# Reading the interface of a DUF4251 minibinder

The starting design is a 68-residue minibinder with four helices, modelled against a DUF4251 domain-containing protein from Chitinophaga. All structures and binding outcomes here come from computation, and none has been measured.

Target sequence: MKQLLLTTLMGVFSLTTLAQQKTNLAKLQFDELAAKVLQGITGVRQGKLYDLPNMLSYGIDNKGVLLFDRYAPPHVELLAYNEKVAGFGFRIMSYAFQQEIKDYLEDHYALKLADSSRWGKQYTYADSQVTINFQAVPETDFKQGRSGYLDIKTSTLTKAIAVQEEKYKKVHR

Starting binder sequence: MIDLDNLSFEELKEVFERLRRIARRLFGSMEGEAISSADISFFKNEEDLRDFLEWQRKNGRFFKFLEE

Predicted structure:
Amino acid sequence: MKQLLLTTLMGVFSLTTLAQQKTNLAKLQFDELAAKVLQGITGVRQGKLYDLPNMLSYGIDNKGVLLFDRYAPPHVELLAYNEKVAGFGFRIMSYAFQQEIKDYLEDHYALKLADSSRWGKQYTYADSQVTINFQAVPETDFKQGRSGYLDIKTSTLTKAIAVQEEKYKKVHR
Amino acid sequence: MIDLDNLSFEELKEVFERLRRIARRLFGSMEGEAISSADISFFKNEEDLRDFLEWQRKNGRFFKFLEE
Repeated sequence: MKQLLLTTLMGVFSLTTLAQQKTNLAKLQFDELAAKVLQGITGVRQGKLYDLPNMLSYGIDNKGVLLFDRYAPPHVELLAYNEKVAGFGFRIMSYAFQQEIKDYLEDHYALKLADSSRWGKQYTYADSQVTINFQAVPETDFKQGRSGYLDIKTSTLTKAIAVQEEKYKKVHR
Repeated sequence: MIDLDNLSFEELKEVFERLRRIARRLFGSMEGEAISSADISFFKNEEDLRDFLEWQRKNGRFFKFLEE
């Protein structure tokens, strides 16, 4: 299985509070302890997916968390399953970065176009180890406040989410 | 099933806001699917909003929580 390479830059934070270790999402090692990856990162809020204590979402507002060492999503969700990193997701706030992400994904995965409409294009990829969901919106939509979307999750977390989604529907009907 | 074809514009807006609330509740701040990237003011008329909600029914993660 292809996994993102682990890159955790553990650095000294400056008193300007903007300086902290840089984390490259493309090199993130899944199954690493979430606490270790989050060490030294500020601007983190913890939540739960589906109100489950073992399925955590860490909302991160930190410019040091980057994709490809150059795009800093204004908000990143880091997903943990049973305390280990199991994925991430974020909104893509510019067309240029959306195209860069699309090119990267097409170069590294057999990305499947699942739907195409005036609202955008939905791409997916799945294998035994990871799932990718990529929503590309038209260039003109960025000027009107829409954004693209990317998440990458372990297939284990994806399956656990699917189970909980079915249970949640039954409870909250 | 929600019958999107027979809802008024105000009813469609309510469906949209219910969908956003579900997404926020289930995924916290991770509202990255198309529902979270669209504000209600993005839709200029009833036809626009209905078409978007049909697209969400087909492709969105959260629309199924409004339906059986």

The binder initially rests on three areas of the target. Its Phe42, Phe43, Asp51, Phe52 and Trp55 gather around the target's loop residue Trp119, while its Asp48 and Asp51 form salt bridges with the neighboring Arg118. Binder residues 25 to 30 lie along the target's Leu49, Tyr50, Glu77 and Tyr168. Finally, the binder's helix 4 meets a target helix bearing Glu165, Tyr168 and Lys169.

Each design is compared with the current lead, which at first is the starting design.

## 1. Leu26Arg

What happens when Leu26Arg puts a positive charge in the binder's helix 1?

Result: Predicted binding is essentially unchanged, and the change is not kept. Leu26 packs against the target's Tyr50 and Tyr168 and shares a backbone hydrogen bond with Tyr50, whereas arginine only grazes that region. Losing these contacts costs little, which suggests that they are dispensable.

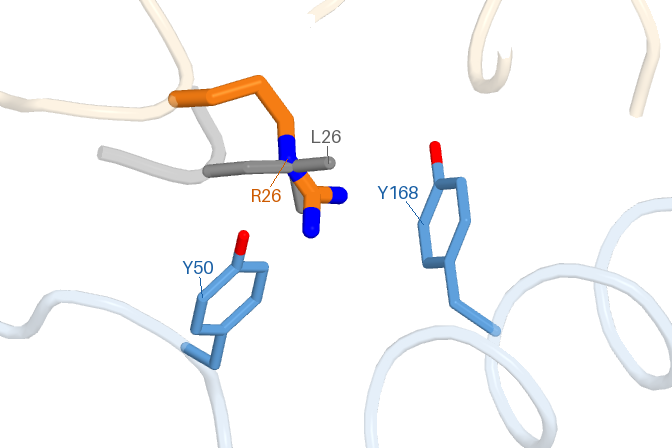
Leu26Arg beside the target's Tyr50 and Tyr168, with the old side chain gray, the new one orange and target residues blue. In every panel, a dashed line is a polar contact in that particular model; a bond that most other predictions lack is treated as absent in the text.

## 2. Ser37Glu

How does the design fare with Ser37Glu in the binder's helix 2?

Result: It performs about as well in silico, so the current lead stays. Serine hardly reaches the target, while the longer, acidic glutamate forms a salt bridge with the target's Arg91. Elsewhere, the binder's Lys44 comes near the like-charged target Arg118, and a hydrogen bond to the target's Ser117 disappears, possibly offsetting the gain.

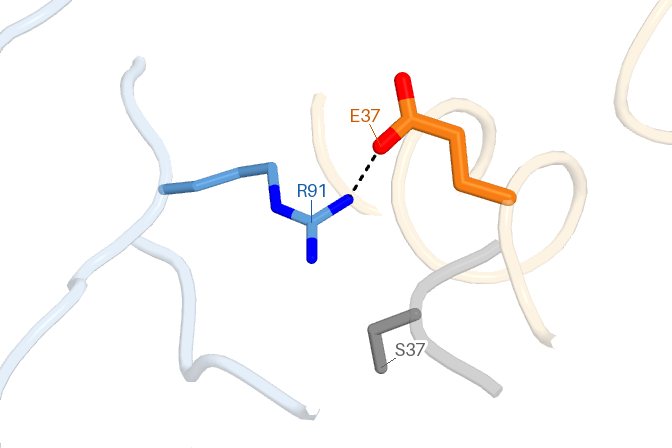
Ser37Glu and the target's Arg91, with the old binder overlaid on the new pose.

## 3. Ser29Gly

What does Ser29Gly do in the binder loop leading into helix 2?

Result: It is predicted to stabilize the complex, and this design becomes the current lead. Serine's hydrogen bond to the target's Glu77 is gone, and glycine merely brushes the target's Asp151. The pose shifts, however: the binder's Phe27 moves from the target's Tyr50 onto Ser57 and Glu77, and the binder's Met30 reaches the target's Gly89. Glycine's small size and backbone freedom may let this segment settle against the target's strands.

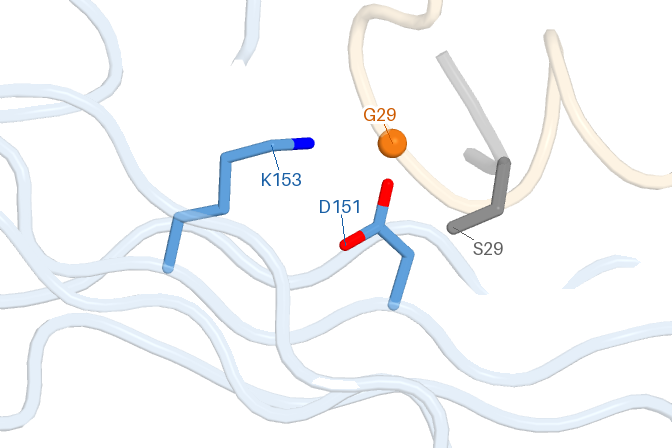
Ser29Gly near the target's Asp151 and Lys153, with the old binder overlaid on the new pose.

## 4. Phe43Tyr

What follows from adding a hydroxyl with Phe43Tyr, in the binder loop before helix 3?

Result: The design is predicted to bind worse and is dropped. Phenylalanine packs against the target's Trp119, but tyrosine makes no lasting target contact. The pose shifts, and the binder's Met30 leaves the target's Phe90. The polar hydroxyl may fit poorly in the aromatic cluster.

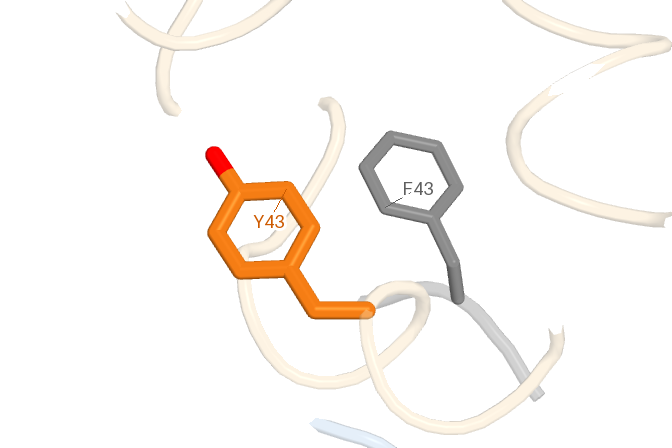
Phe43Tyr, with the old binder overlaid on the new pose and no target residue near enough to draw.

## 5. Arg61His and Glu68Arg

What is the joint effect of Arg61His, just before the binder's helix 4, and Glu68Arg at its C-terminus?

Result: The pair underperforms in silico, and neither change is kept. Arg61 forms a salt bridge with the target's Glu165, though it also lies near the positive target Lys153. Histidine only packs against Glu165. Arg68 hydrogen-bonds to the backbone of the target's Arg173, a residue that Glu68 scarcely reaches. The lost salt bridge is a plausible cost, but the two effects cannot be separated.

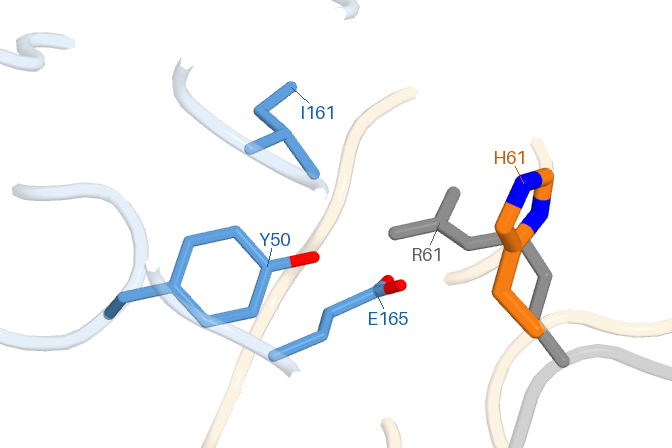
Arg61His among the target's Tyr50, Ile161 and Glu165.

## 6. Phe42Ala

How does the complex respond to Phe42Ala, in the binder loop after helix 2?

Result: Predicted binding is weaker, so Phe42 stays. Its ring lies against the target's Gly145 and Arg146, while alanine makes only glancing contact with that loop. The pose shifts and distant contacts go too, suggesting that the ring helps position the whole binder.

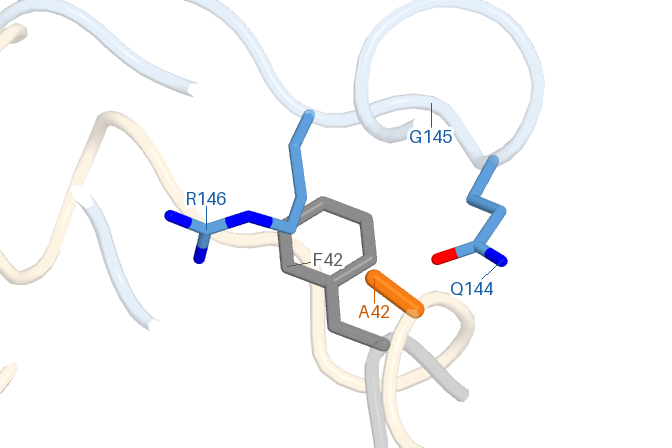
Phe42Ala beside the target's Gln144, Gly145 and Arg146.

## 7. Phe65Tyr

What does a hydroxyl do in the binder's helix 4, through Phe65Tyr?

Result: Predicted binding holds level, and the current lead is retained. Although the pose shifts, tyrosine keeps phenylalanine's packing against the target's Tyr168 and Lys169, giving up only Glu165. Either ring appears acceptable in this setting.

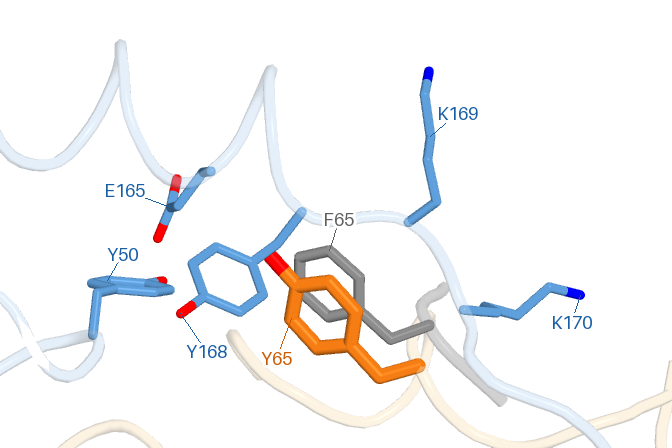
Phe65Tyr near the target's Glu165, Tyr168 and Lys169.

## 8. Met30Arg

What comes of Met30Arg at the start of the binder's helix 2?

Result: The change is predicted to destabilize the complex and is discarded. Methionine nestles among the target's Glu77, Gly89, Phe90, Arg91, Tyr149 and Asp151. In a shifted pose, arginine touches only the target's His75 and Glu77, without forming a salt bridge. A long, charged side chain seems hard to accommodate here, despite the nearby acids.

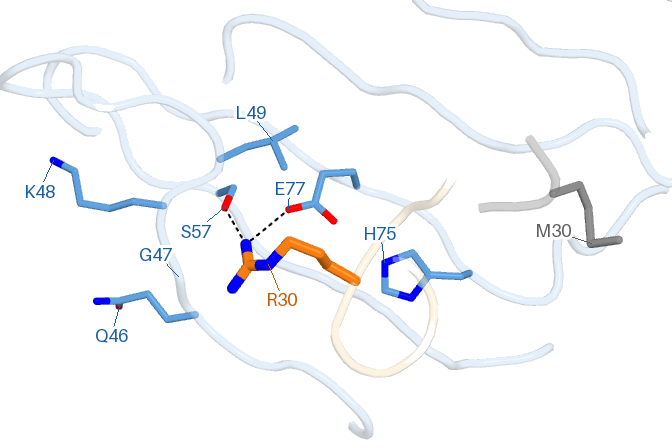
Met30Arg near the target's His75 and Glu77, with the old binder overlaid on the new pose.

## 9. Leu26Ala

What happens when Leu26Ala shortens this side chain in the binder's helix 1?

Result: The design is on par with the current lead in silico and is not adopted. Leucine's packing against the target's Tyr50 and Tyr168 is lost, but the binder's Phe27 moves onto the target's Glu165 and Tyr168 and may compensate. As with arginine, replacing Leu26 alone matters little.

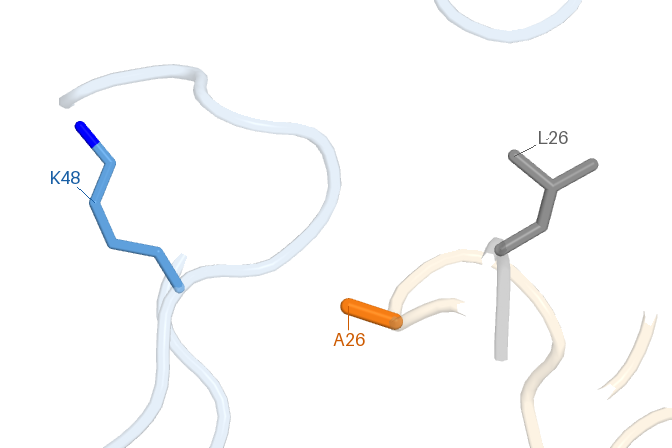
Leu26Ala near the target's Lys48, with the old binder overlaid on the new pose.

## 10. Met30Ala and Glu54Lys

How do Met30Ala in the binder's helix 2 and Glu54Lys in its helix 3 perform together?

Result: They are predicted to boost binding, and both enter the current lead. Alanine keeps methionine's contacts with the target's Gly89, Phe90 and Tyr149 while giving up the rest. The binder's Glu31 now packs against Tyr149 and hydrogen-bonds to it, perhaps because a smaller neighbor lets helix 2 sit closer. Residue 54 has no persistent target contact before or after, though its charge reversal could act at a distance. Neither change can be credited alone.

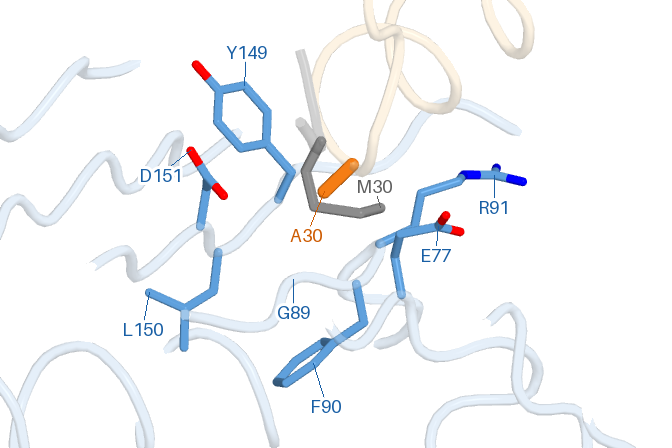
Met30Ala with surrounding target residues, including Gly89, Phe90 and Tyr149.

## 11. Ala34Ile and Phe65Tyr

What happens when Ala34Ile in the binder's helix 2 accompanies Phe65Tyr in its helix 4?

Result: Predicted binding is much weaker, and both changes are rejected. Ala34 lightly touches the target's Arg91 and residues 147 to 149, whereas isoleucine only skims Arg91. Tyr65 loses contact with the target's Lys169. The binder's Ala30 also leaves the target's Gly89, and its Glu31 leaves Tyr149. Since Phe65Tyr was neutral on an earlier lead, branched isoleucine displacing helix 2 is the likelier cause, though this remains an inference.

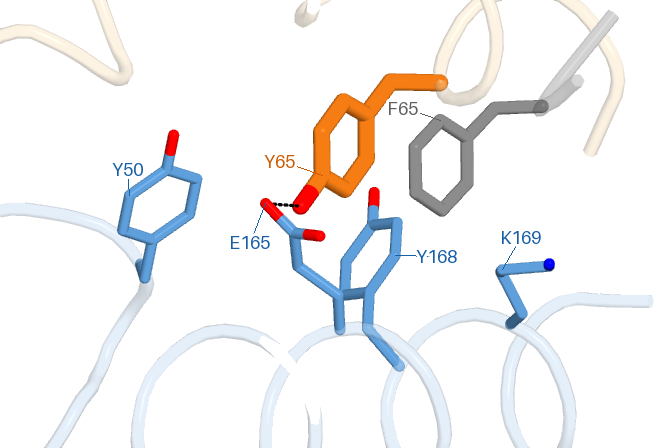
Phe65Tyr with the target's Tyr50, Glu165, Tyr168 and Lys169.

## 12. Ala34Leu

What does Ala34Leu do by itself in the binder's helix 2?

Result: It is predicted to diminish binding, so alanine stays. Leucine turns alanine's light touch into packing against the target's Arg91 and Gly148, with no contacts lost elsewhere. The contacts therefore do not explain the decline, although crowding would fit both larger residues tried here.

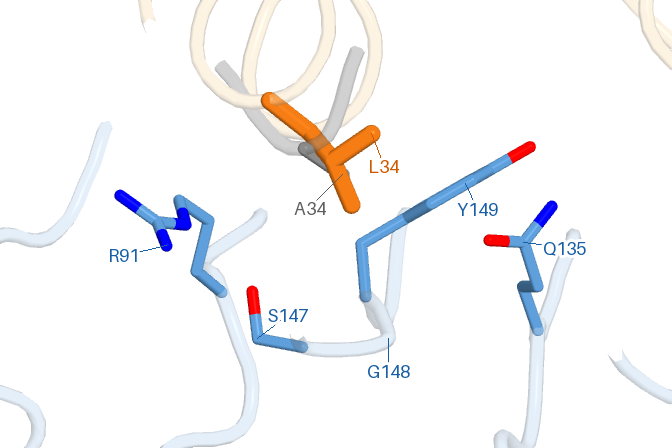
Ala34Leu near the target's Arg91, Gly148 and Tyr149.

## 13. Ala38Ile

How does Ala38Ile, in the binder loop just past helix 2, affect the design?

Result: It outperforms the current lead in silico and takes its place. Alanine has no regular target contact, but isoleucine reaches the target's Arg146, whose long side chain offers some nonpolar surface. The binder's Trp55 also regains hydrogen bonds to the target's Asp115 and Ser117. The added bulk probably fills available space.

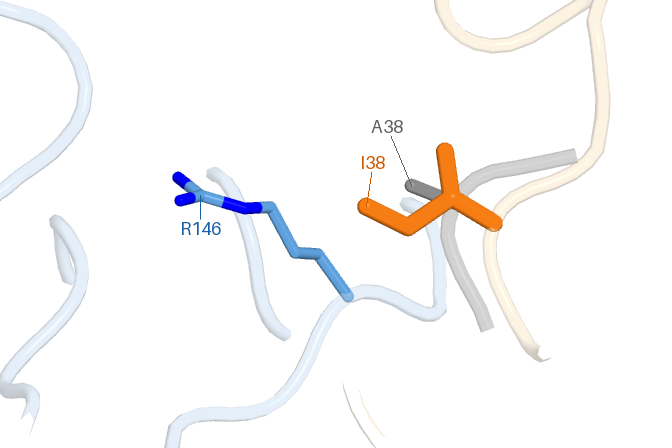
Ala38Ile beside the target's Arg146.

## 14. Asp51Tyr

What is the effect of Asp51Tyr in the binder's helix 3?

Result: The design is predicted to bind far worse and is set aside. Aspartate forms a salt bridge with the target's Arg118, and both hydrogen-bonds to and packs against the target's Trp119. Tyrosine only leans on Arg118. A compact acid seems to serve both residues in a way that a bulky neutral ring cannot.

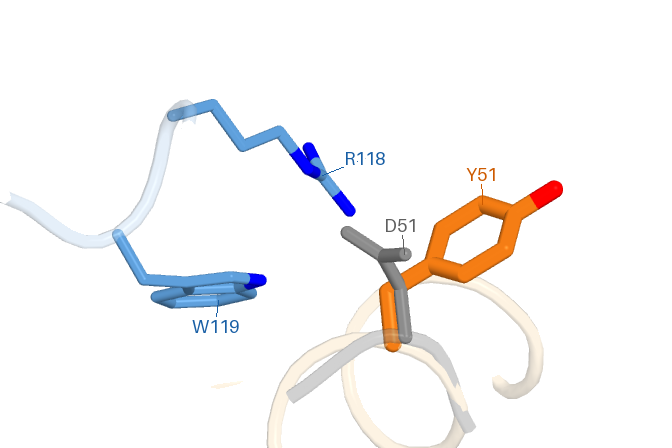
The binder's Asp51Tyr change beside the target's Arg118 and Trp119.

## 15. Leu26Arg and Ala34Leu

What does combining Leu26Arg in the binder's helix 1 with Ala34Leu in its helix 2 produce?

Result: The pair is predicted to destabilize the complex sharply, and the current lead stands. Arg26 trades packing against the target's Tyr168 for a salt bridge with the target's own Asp51. Leu34 adds the target's Gly148 to alanine's contact with Tyr149, but the binder's Ile38 loses the target's Arg146. On earlier leads, Leu26Arg was neutral and Ala34Leu unfavorable, which points toward position 34 without accounting for the full drop.

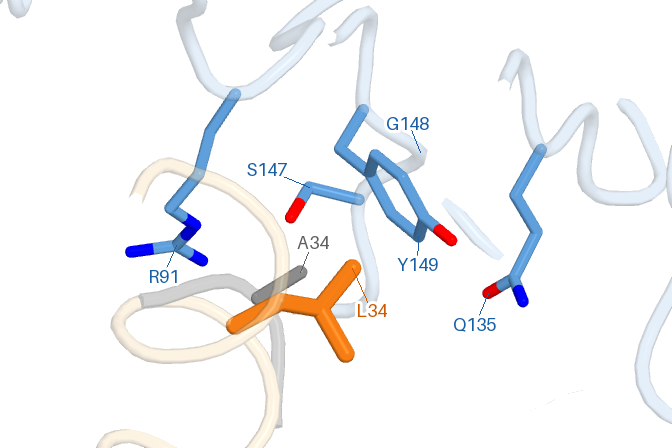
Ala34Leu with the target's Arg91, Ser147, Gly148 and Tyr149.

## The resulting binder

The best design overall is design 13, carrying Ser29Gly, Met30Ala, Ala38Ile and Glu54Lys. It is predicted to bind far better than the starting design, and its interface is modelled with confidence.

Final binder sequence: MIDLDNLSFEELKEVFERLRRIARRLFGGAEGEAISSIDISFFKNEEDLRDFLKWQRKNGRFFKFLEE

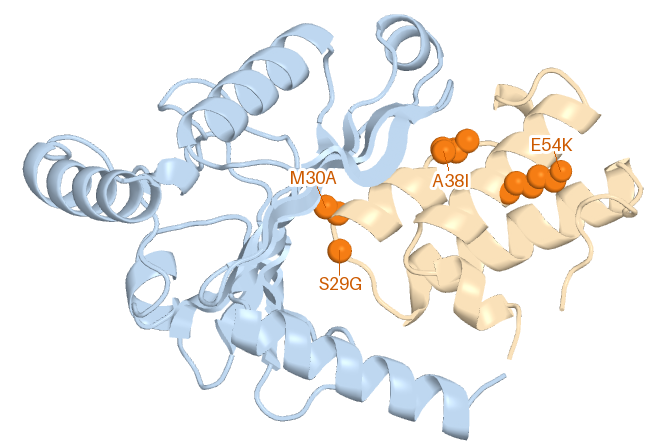
The whole final complex, with the target pale blue, the binder pale orange and side chains that differ from the start as orange spheres.

## What this target wants

Around the target's Arg118 and Trp119, the predictions favor aromatic packing flanked by acids. The binder's Phe42, Phe43 and Asp51 each fare better than the replacement tried. Its Asp48, Phe52 and Trp55 complete this patch, though their importance is untested.

Against the target's strands, the predictions favor small binder residues: glycine at 29, alanine at 34, and alanine at 30, which was tested only alongside Lys54. Binder position 38 instead benefits from a larger hydrophobic side chain reaching the target's Arg146.

Along the target's helix, the modelled binder offers an aromatic ring at 65 and pairs Arg61 and Lys64 with the target's Glu165. Binder position 26 tolerates the single changes tried.

The predictions argue against arginine at binder position 30, bulk at 34, alanine at 42, and tyrosine at 43 or 51. New salt bridges at 26 or 37 come with no predicted gain, so how a side chain fits appears to matter more than whether it adds a contact.